Mutating a nanobody against Immunity protein 51

The target is Immunity protein 51: MTEAIDHADLAPLSLFDTSPGNYSLILSDNHFAEAADLFEAAGQEVSGYCWDAVAHTAVRVHAPELADRIGGFDPEAGMMCVYGNDEAALRELGLILSGAFHDRAKLAALIEVTDPGDWD

The starting nanobody, numbered sequentially like the target: EVQLVESGGGLVQPGGSLRLSCAASGFTFSNFMMAWFRQAPGKEREFVAESPGAGVANYGASVVGRFTMSRDDSKNTVYLQMNSLRAEDTAVYYCAAKNIGRPHRGSRYWGQGTLVTVSS

Modelled complex:
């Protein structure tokens, strides 16, 4: 396997340093229109909170070992944000979310099993 | 006051190239997601590219592989190199900025746009 996953594999998520040893994984509202219909079908107006709920679900369903390697979740209406000091953990989550972004069936499946209380 | 001023638009033949610039002022440039959007007549505005920091960029599907976004934070300037231009790339191109280094406010600022025409 390639030794490094370049940024293009995470698209449209972005992973970057906020300071030395501190990283953020984000999805900006520039990309929310692509899947708005899937969130609307679940009764949700797409937002950073919606993608945050999907991120929590992705960890629970696909990579529960990441849960204690992620520093926290800091969404807002216009941006999903997950942060921490473990770049590899954030990159792995980013790959899962990028995969869901590009595969409507994967995203729909994550939405379907998202805890209703996580939609905030 | 935030200002974004695009330049570099013009008439170009199919297959040709153009380089757009956006000069930014009125904010701490490194705290901002910079982006390019475009709007063709009678169509909705379309995401083209975004960059949360130097060396990091995401692209819309219609331009990936043909367009390259870069930013020079020392000059408060972003660029869009557009190669292999097609008639469907004809649009007004807009520079945009969104604060990502502050408590995620969601405010977005737009430039005035620069027209790119791809025509024989």
């Amino acid at each position: 396997m390639t030794e490094a996953i370049d940024h293009a594999d995470l698209a449209p998520l972005s992973l970057f340093d906020t300071s030395p040893g501190n990283y953020s994984l984000i999805l900006s509202d520039n990309h929310f229109a692509e899947a708005a219909d899937l969130f609307e079908a679940a009764g949700q107006e797409v937002s950073g909170y919606c993608w945050d709920a999907v991120a929590h679900t992705a960890v629970r369903v696909h990579a529960p070992e990441l849960a204690d390697r992620i520093g926290g979740f800091d969404p807002e209406a216009g941006m999903m944000c997950v942060y921490g000091n473990d770049e590899a953990a954030l990159r792995e989550l980013g790959l899962i979310l990028s995969g869901a972004f590009h595969d409507r069936a994967k995203l729909a499946a994550l939405i379907e099993v998202t805890d209703p209380g996580d939609w905030d | 006051e935030v200002q974004l001023v695009e330049s570099g638009g013009g008439l170009v033949q199919p297959g040709g190239s153009l380089r757009l610039s956006c000069a930014a002022s009125g904010f701490t440039f490194s705290n901002f997601m910079m982006a390019w959007f475009r709007q063709a007549p009678g169509k909705e505005r379309e995401f083209v590219a975004e960059s949360p920091g130097a060396g990091v960029a995401n692209y819309g599907a219609s331009v990936v592989g043909r367009f390259t976004m870069s930013r020079d934070d020392s000059k408060n300037t972003v660029y869009l190199q557009m190669n292999s231009l097609r008639a469907e790339d004809t649009a007004v191109y807009y520079c945009a900025a969104k604060n990502i280094g502050r408590p995620h406010r969601g405010s977005r600022y737009w430039g005035q746009g620069t027209l790119v025409t791809v025509s024989s």

All structures and binding effects described here are computed predictions, not measurements.

1. What does N58R do in the binder's CDR2? Result: Predicted affinity is lower, and the starting design remains the running best. Asn58 packs against target Ala11 and Pro12 and hydrogen-bonds to Ser14 and the Pro12 backbone. The mutant cannot be placed confidently; arginine may be too long for these close contacts.

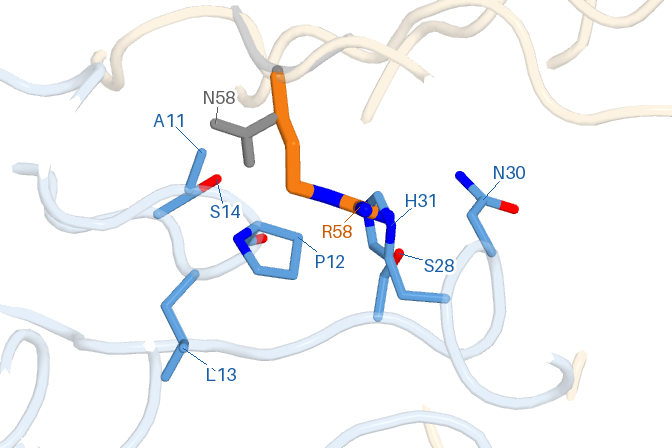
N58R overlaid on the earlier pose near target Ala11, Pro12 and Ser14, with the old side chain gray, the new orange and target residues blue. The close-ups each come from a single predicted structure, whose polar contacts are dashed; the text follows the consensus of the predictions, so the two can differ.

2. What about E50K in CDR2 together with H104N in CDR3? Result: Predicted binding is reduced. Binder Glu50 hydrogen-bonds to target Ser28, Asn30 and His31, whereas binder His104 has no lasting contact. Reversing the charge at 50 is the likelier cause, but the mutations are not separated and the mutant's pose is uncertain.

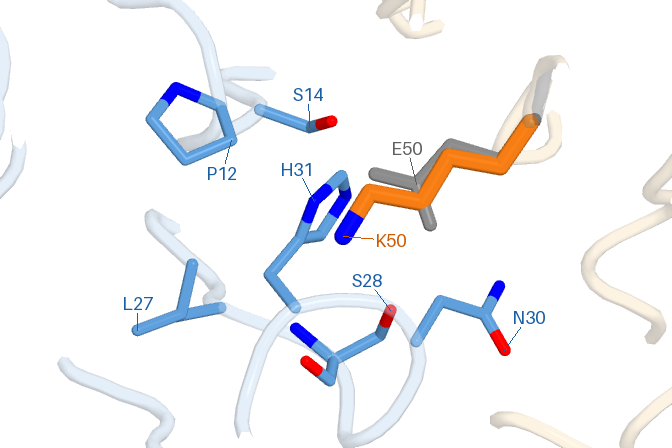
E50K overlaid on the earlier pose near target Ser28, Asn30 and His31.

3. How does N58D fare? Result: The modelled interaction gets weaker, with no reliable pose. Aspartate matches asparagine in size but adds a charge and cannot donate a hydrogen bond to the backbone carbonyl of target Pro12. Together with the arginine mutant, this suggests that the site prefers a compact, neutral amide.

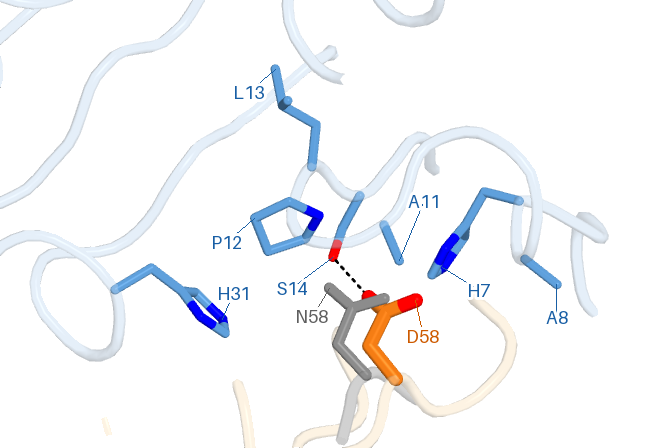
N58D near target Ala11, Pro12 and Ser14.

4. What happens with M33V in CDR1? Result: It is predicted to be deleterious. Binder Met33 only grazes the target's strand residues Ile26 and Ser28, yet the mutant has no dependable pose. Such light contact does not explain the loss.

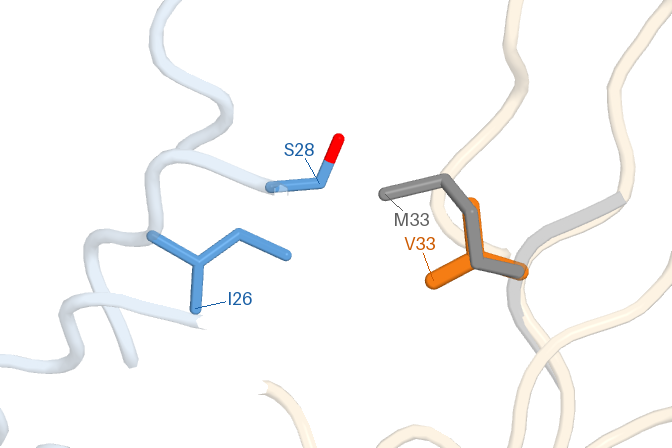
M33V overlaid on the earlier pose near target Ile26 and Ser28.

5. What follows from I100Q in CDR3? Result: Predicted affinity is lower. Binder Ile100 rests on target Phe16 and Met79, a hydrophobic patch on the strands. The mutant's placement is uncertain, but a polar amide would probably pay to shed its water there without finding a hydrogen-bond partner.

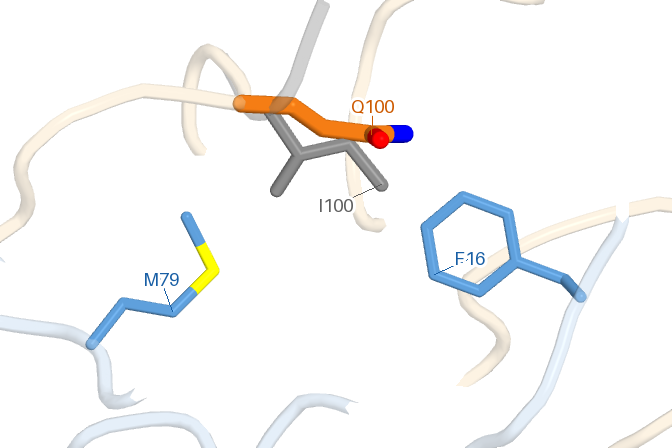
I100Q overlaid on the earlier pose near target Phe16 and Met79.

6. How does R105G affect CDR3? Result: Predicted binding is improved, and this mutant becomes the running best. Arginine and glycine both merely brush target Glu76, so the contacts do not account for the gain.

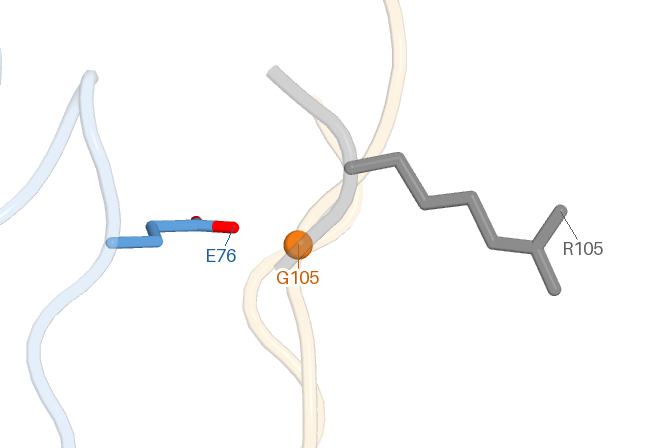
R105G near target Glu76.

7. What does E50Q do? Result: The modelled interaction gets much weaker, and no trustworthy pose emerges. Glutamine keeps the shape of binder Glu50 but loses its charge and swaps one accepting oxygen for a donor group. The network with target Ser28, Asn30 and His31 therefore seems to need a carboxylate.

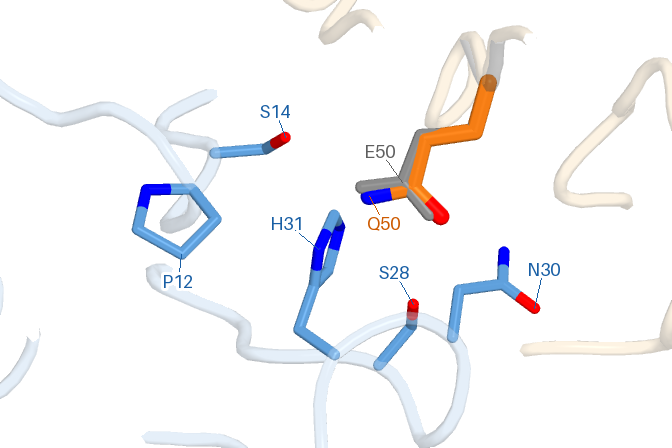
E50Q overlaid on the earlier pose near target Ser28, Asn30 and His31.

8. What comes of V56I in CDR2? Result: Predicted affinity is higher, giving a new running best. Isoleucine keeps valine's packing on target His7 and also reaches Phe16, plausibly burying more hydrophobic surface. Binder Asn58 and the Ala57 backbone gain hydrogen bonds to His7. Meanwhile, binder Lys98 switches its salt bridge from target Asp29 to Glu76, and binder Arg108 loses its hydrogen bond to Asn30.

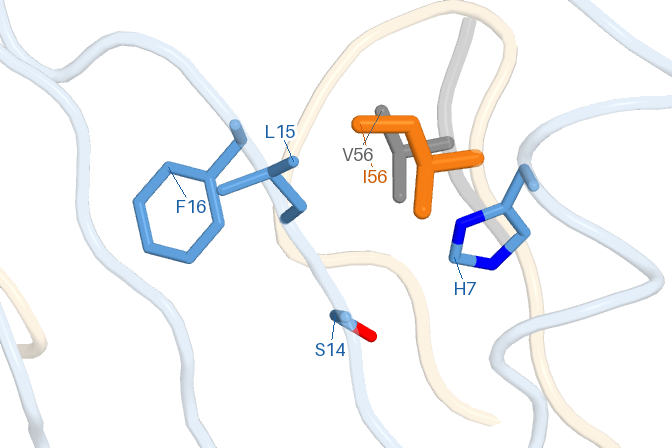
V56I near target His7 and Phe16.

9. How does A57I in CDR2 fare when combined with G105R? Result: Predicted binding is greatly reduced. Binder Ala57 bonds to target His7 through its backbone, which a bulky, branched side chain might displace, while Gly105 hardly meets Glu76. With two mutations and an uncertain pose, neither can be singled out.

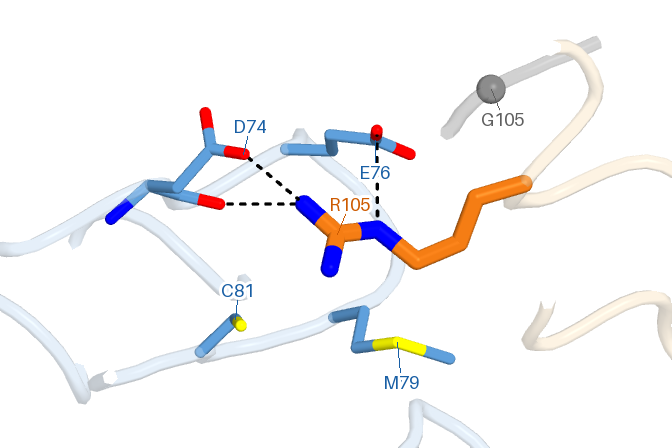
G105R near target Asp74, Glu76, Met79 and Cys81.

10. What about E50L? Result: It is predicted to be strongly deleterious, and the mutant cannot be positioned reliably. Leucine might pack on target His31, as glutamate does, but its side chain cannot hydrogen-bond to Ser28, Asn30 or His31. This again points to a need for the carboxylate.

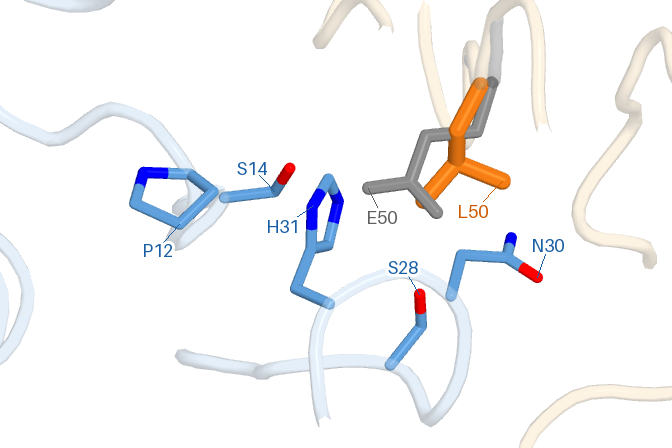
E50L overlaid on the earlier pose near target Ser28, Asn30 and His31.

11. What do K98Q and R108K do together in CDR3? Result: The modelled interaction gets stronger, and both enter the running best. In place of Lys98's salt bridge with target Glu76, Gln98 hydrogen-bonds to Ser28, Asp29 and the Gly78 backbone. Binder Lys108 keeps the bridge to Asp29 and adds a hydrogen bond to Asn30. The pose also shifts: binder Ile56 moves from target His7 to Ala4 and Asp6, Pro52 moves from Ser14 to Ala4, and Glu50 releases Ser28. The richer polar network may help, but neither mutation can be credited alone.

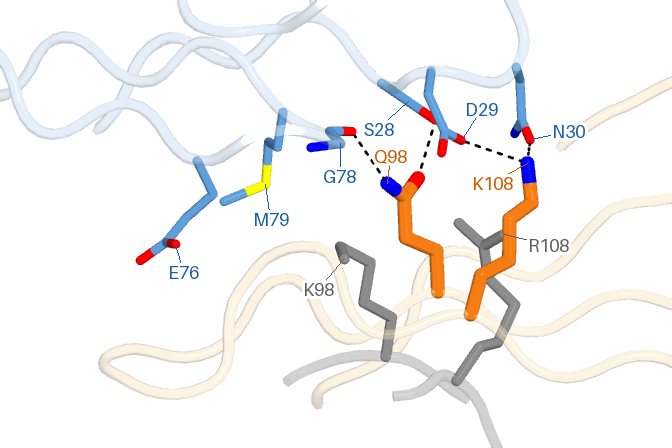
K98Q and R108K near target Ser28, Asp29, Asn30, Glu76 and Gly78.

12. What follows from K108N? Result: Predicted affinity is much lower. Lysine's salt bridge to target Asp29 and hydrogen bond to Asn30 vanish, and asparagine makes no stable contact. CDR2 also loses its packing on target Ala4 and Asp6, despite gains elsewhere. Binder position 108 appears to need the reach and positive charge that lysine and arginine share.

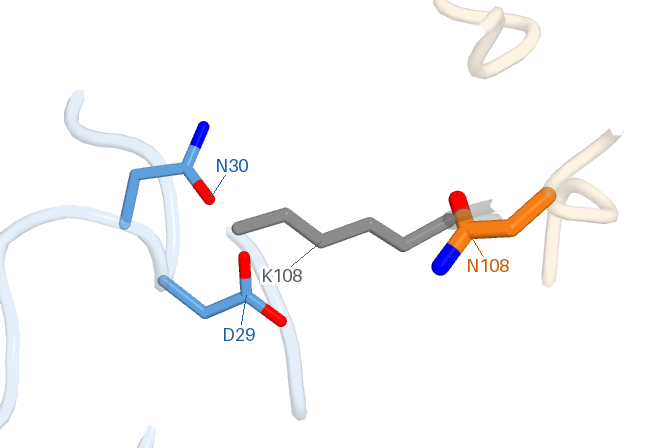
K108N near target Asp29 and Asn30.

13. How does I56V paired with I100F fare? Result: Predicted binding is sharply reduced. Binder Val56 packs on target His7 instead of Ala4 and Asp6. Phe100 touches only Met79, whereas isoleucine also covers Phe16 and Ile26, and binder Gln98 loses two hydrogen bonds. A rigid ring may fit this patch poorly, though either mutation could be responsible.

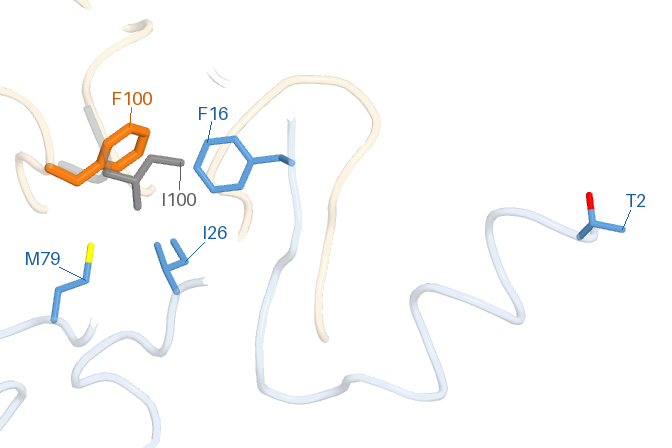
I100F near target Phe16, Ile26 and Met79.

14. What does H104R do in CDR3? Result: The modelled interaction gets weaker. Binder His104 has no persistent contact, and arginine only skims target Glu76 without forming a salt bridge. The contacts leave the decline unexplained.

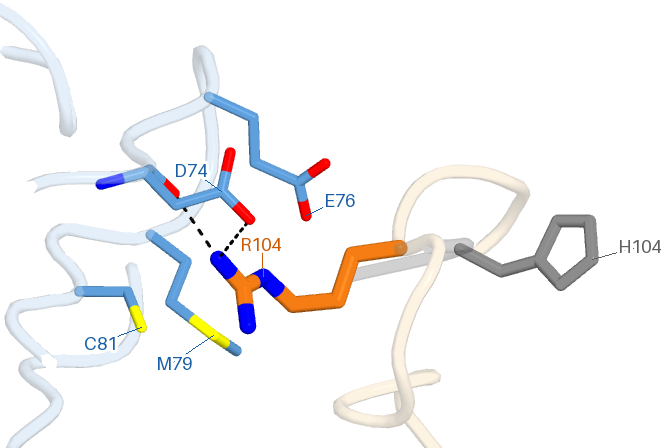
H104R near target Asp74 and Glu76.

15. What happens with G105R alone? Result: It is predicted to be beneficial and joins the running best. Glycine scarcely touches target Glu76 and Met79, but arginine forms a salt bridge with Asp74 and packs on Glu76, Met79 and Cys81. Binder Asn31 also gains a hydrogen bond to target Thr2. Removing this same arginine was favorable in mutant 6, so the intervening mutations and shifted pose have probably brought its partners within reach.

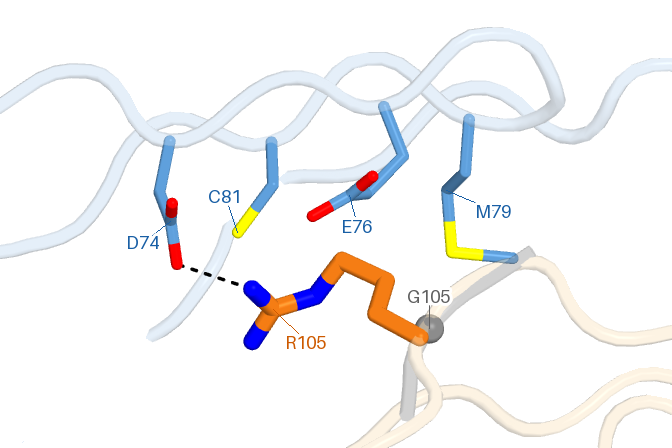
G105R near target Asp74, Glu76, Met79 and Cys81.

16. What comes of I56Y? Result: Predicted affinity is far lower. Tyrosine keeps the packing on target Ala4 and hydrogen-bonds to the Leu13 backbone, but loses Asp6. Binder Asn31 and Pro52 also let go of target Thr2 and Ala4, respectively. The large ring may disturb the fit against the target's N-terminal segment.

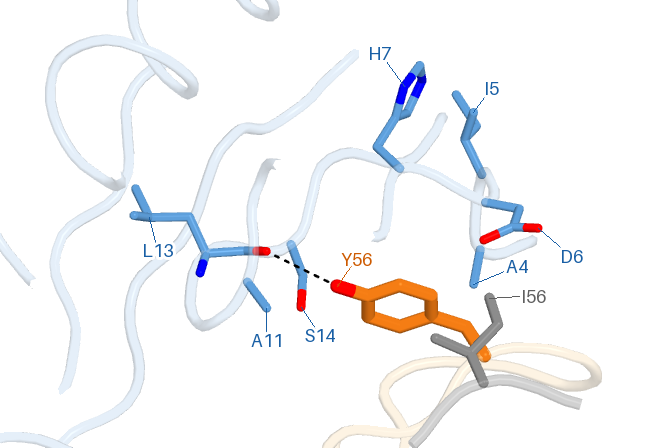
I56Y near target Ala4, Asp6 and Leu13.

17. How does S30W in CDR1 fare? Result: The modelled interaction gets much weaker. Binder Ser30 lightly touches target Thr2, while tryptophan finds no steady partner. Binder Pro52 loses target Ala4, although Asn58 gains a bond to the Pro12 backbone and Ile100 packs on Met79. These changes do not readily explain so large a drop.

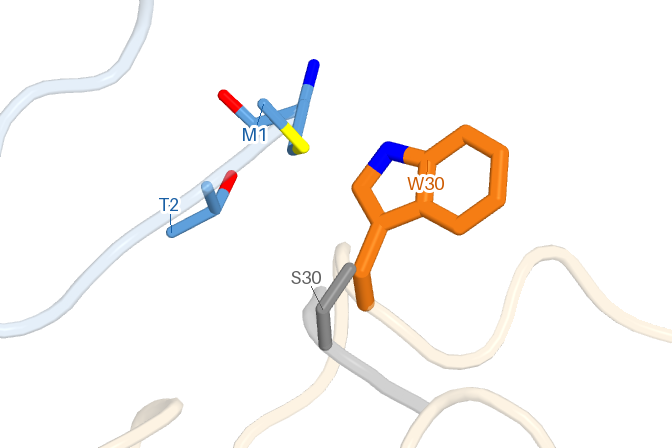
S30W near target Met1 and Thr2.

18. What does A35E do in CDR1? Result: Predicted binding is reduced. Alanine just brushes target Asn30, and glutamate hydrogen-bonds to it. However, binder Phe37 stops packing on Asn30, and binder Asn31 and Pro52 lose target Thr2 and Ala4, while Ile56 gains His7 and Phe16. The new bond may not repay crowding a charge into this spot.

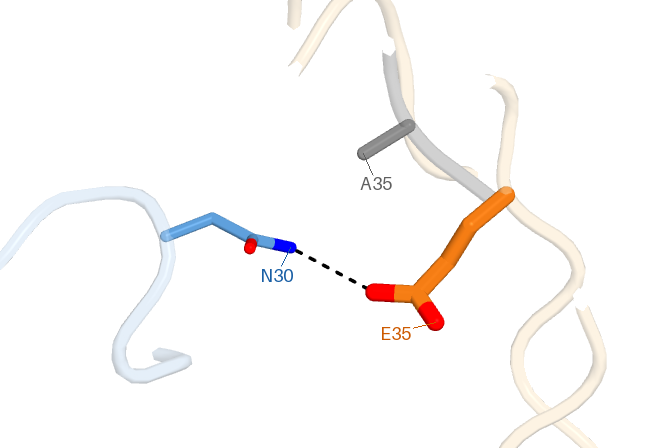
A35E near target Asn30.

19. What about N58L together with Q98Y? Result: The pair is predicted to be strongly deleterious. Binder Leu58 packs on target Pro12, which asparagine now only grazes. Tyr98 keeps glutamine's hydrogen bonds to target Asp29 and the Gly78 backbone and its packing on Met79, but packs on Ser28 instead of bonding to it. Binder Arg105 also loses its packing on Glu76. Lost polar complementarity is plausible, but the two effects cannot be separated.

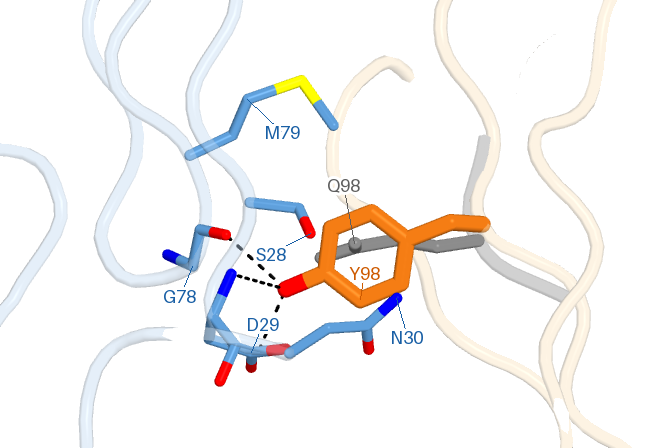
Q98Y near target Ser28, Asp29, Gly78 and Met79.

The best design overall is mutant 15, which carries V56I, K98Q and R108K, with the original Arg105 restored. Its predicted binding is greatly improved over the start, and its interface is modelled with confidence: EVQLVESGGGLVQPGGSLRLSCAASGFTFSNFMMAWFRQAPGKEREFVAESPGAGIANYGASVVGRFTMSRDDSKNTVYLQMNSLRAEDTAVYYCAAQNIGRPHRGSKYWGQGTLVTVSS

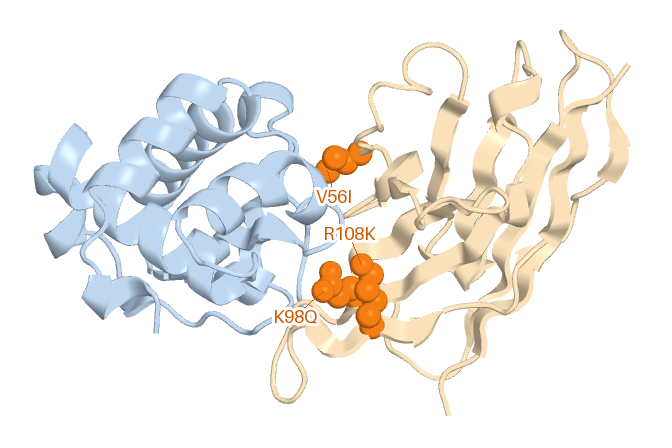
The final complex, with the target pale blue, the binder pale orange and side chains that differ from the start as orange spheres.

What does this target want from a binder? The predictions favor a carboxylate at binder position 50 for target Asn30 and His31, with framework Phe37 and Phe47 packing alongside. They favor isoleucine at 56 against Ala4 and Asp6, and at 100 against Phe16 and Ile26. Target Ser28, Asp29 and Gly78 suit a glutamine at binder position 98, here introduced together with Lys108. Long, positive side chains meet the acidic loops: binder Lys108 pairs with Asp29, and Arg102 and, in the final pose, Arg105 pair with Asp74.

The predictions argue against replacing binder Glu50, Met33 or Asn58, putting a polar residue at 100, or using a short, neutral one at 108. They also disfavor bulky rings at 30 and 56, an acid at 35 and arginine at 104.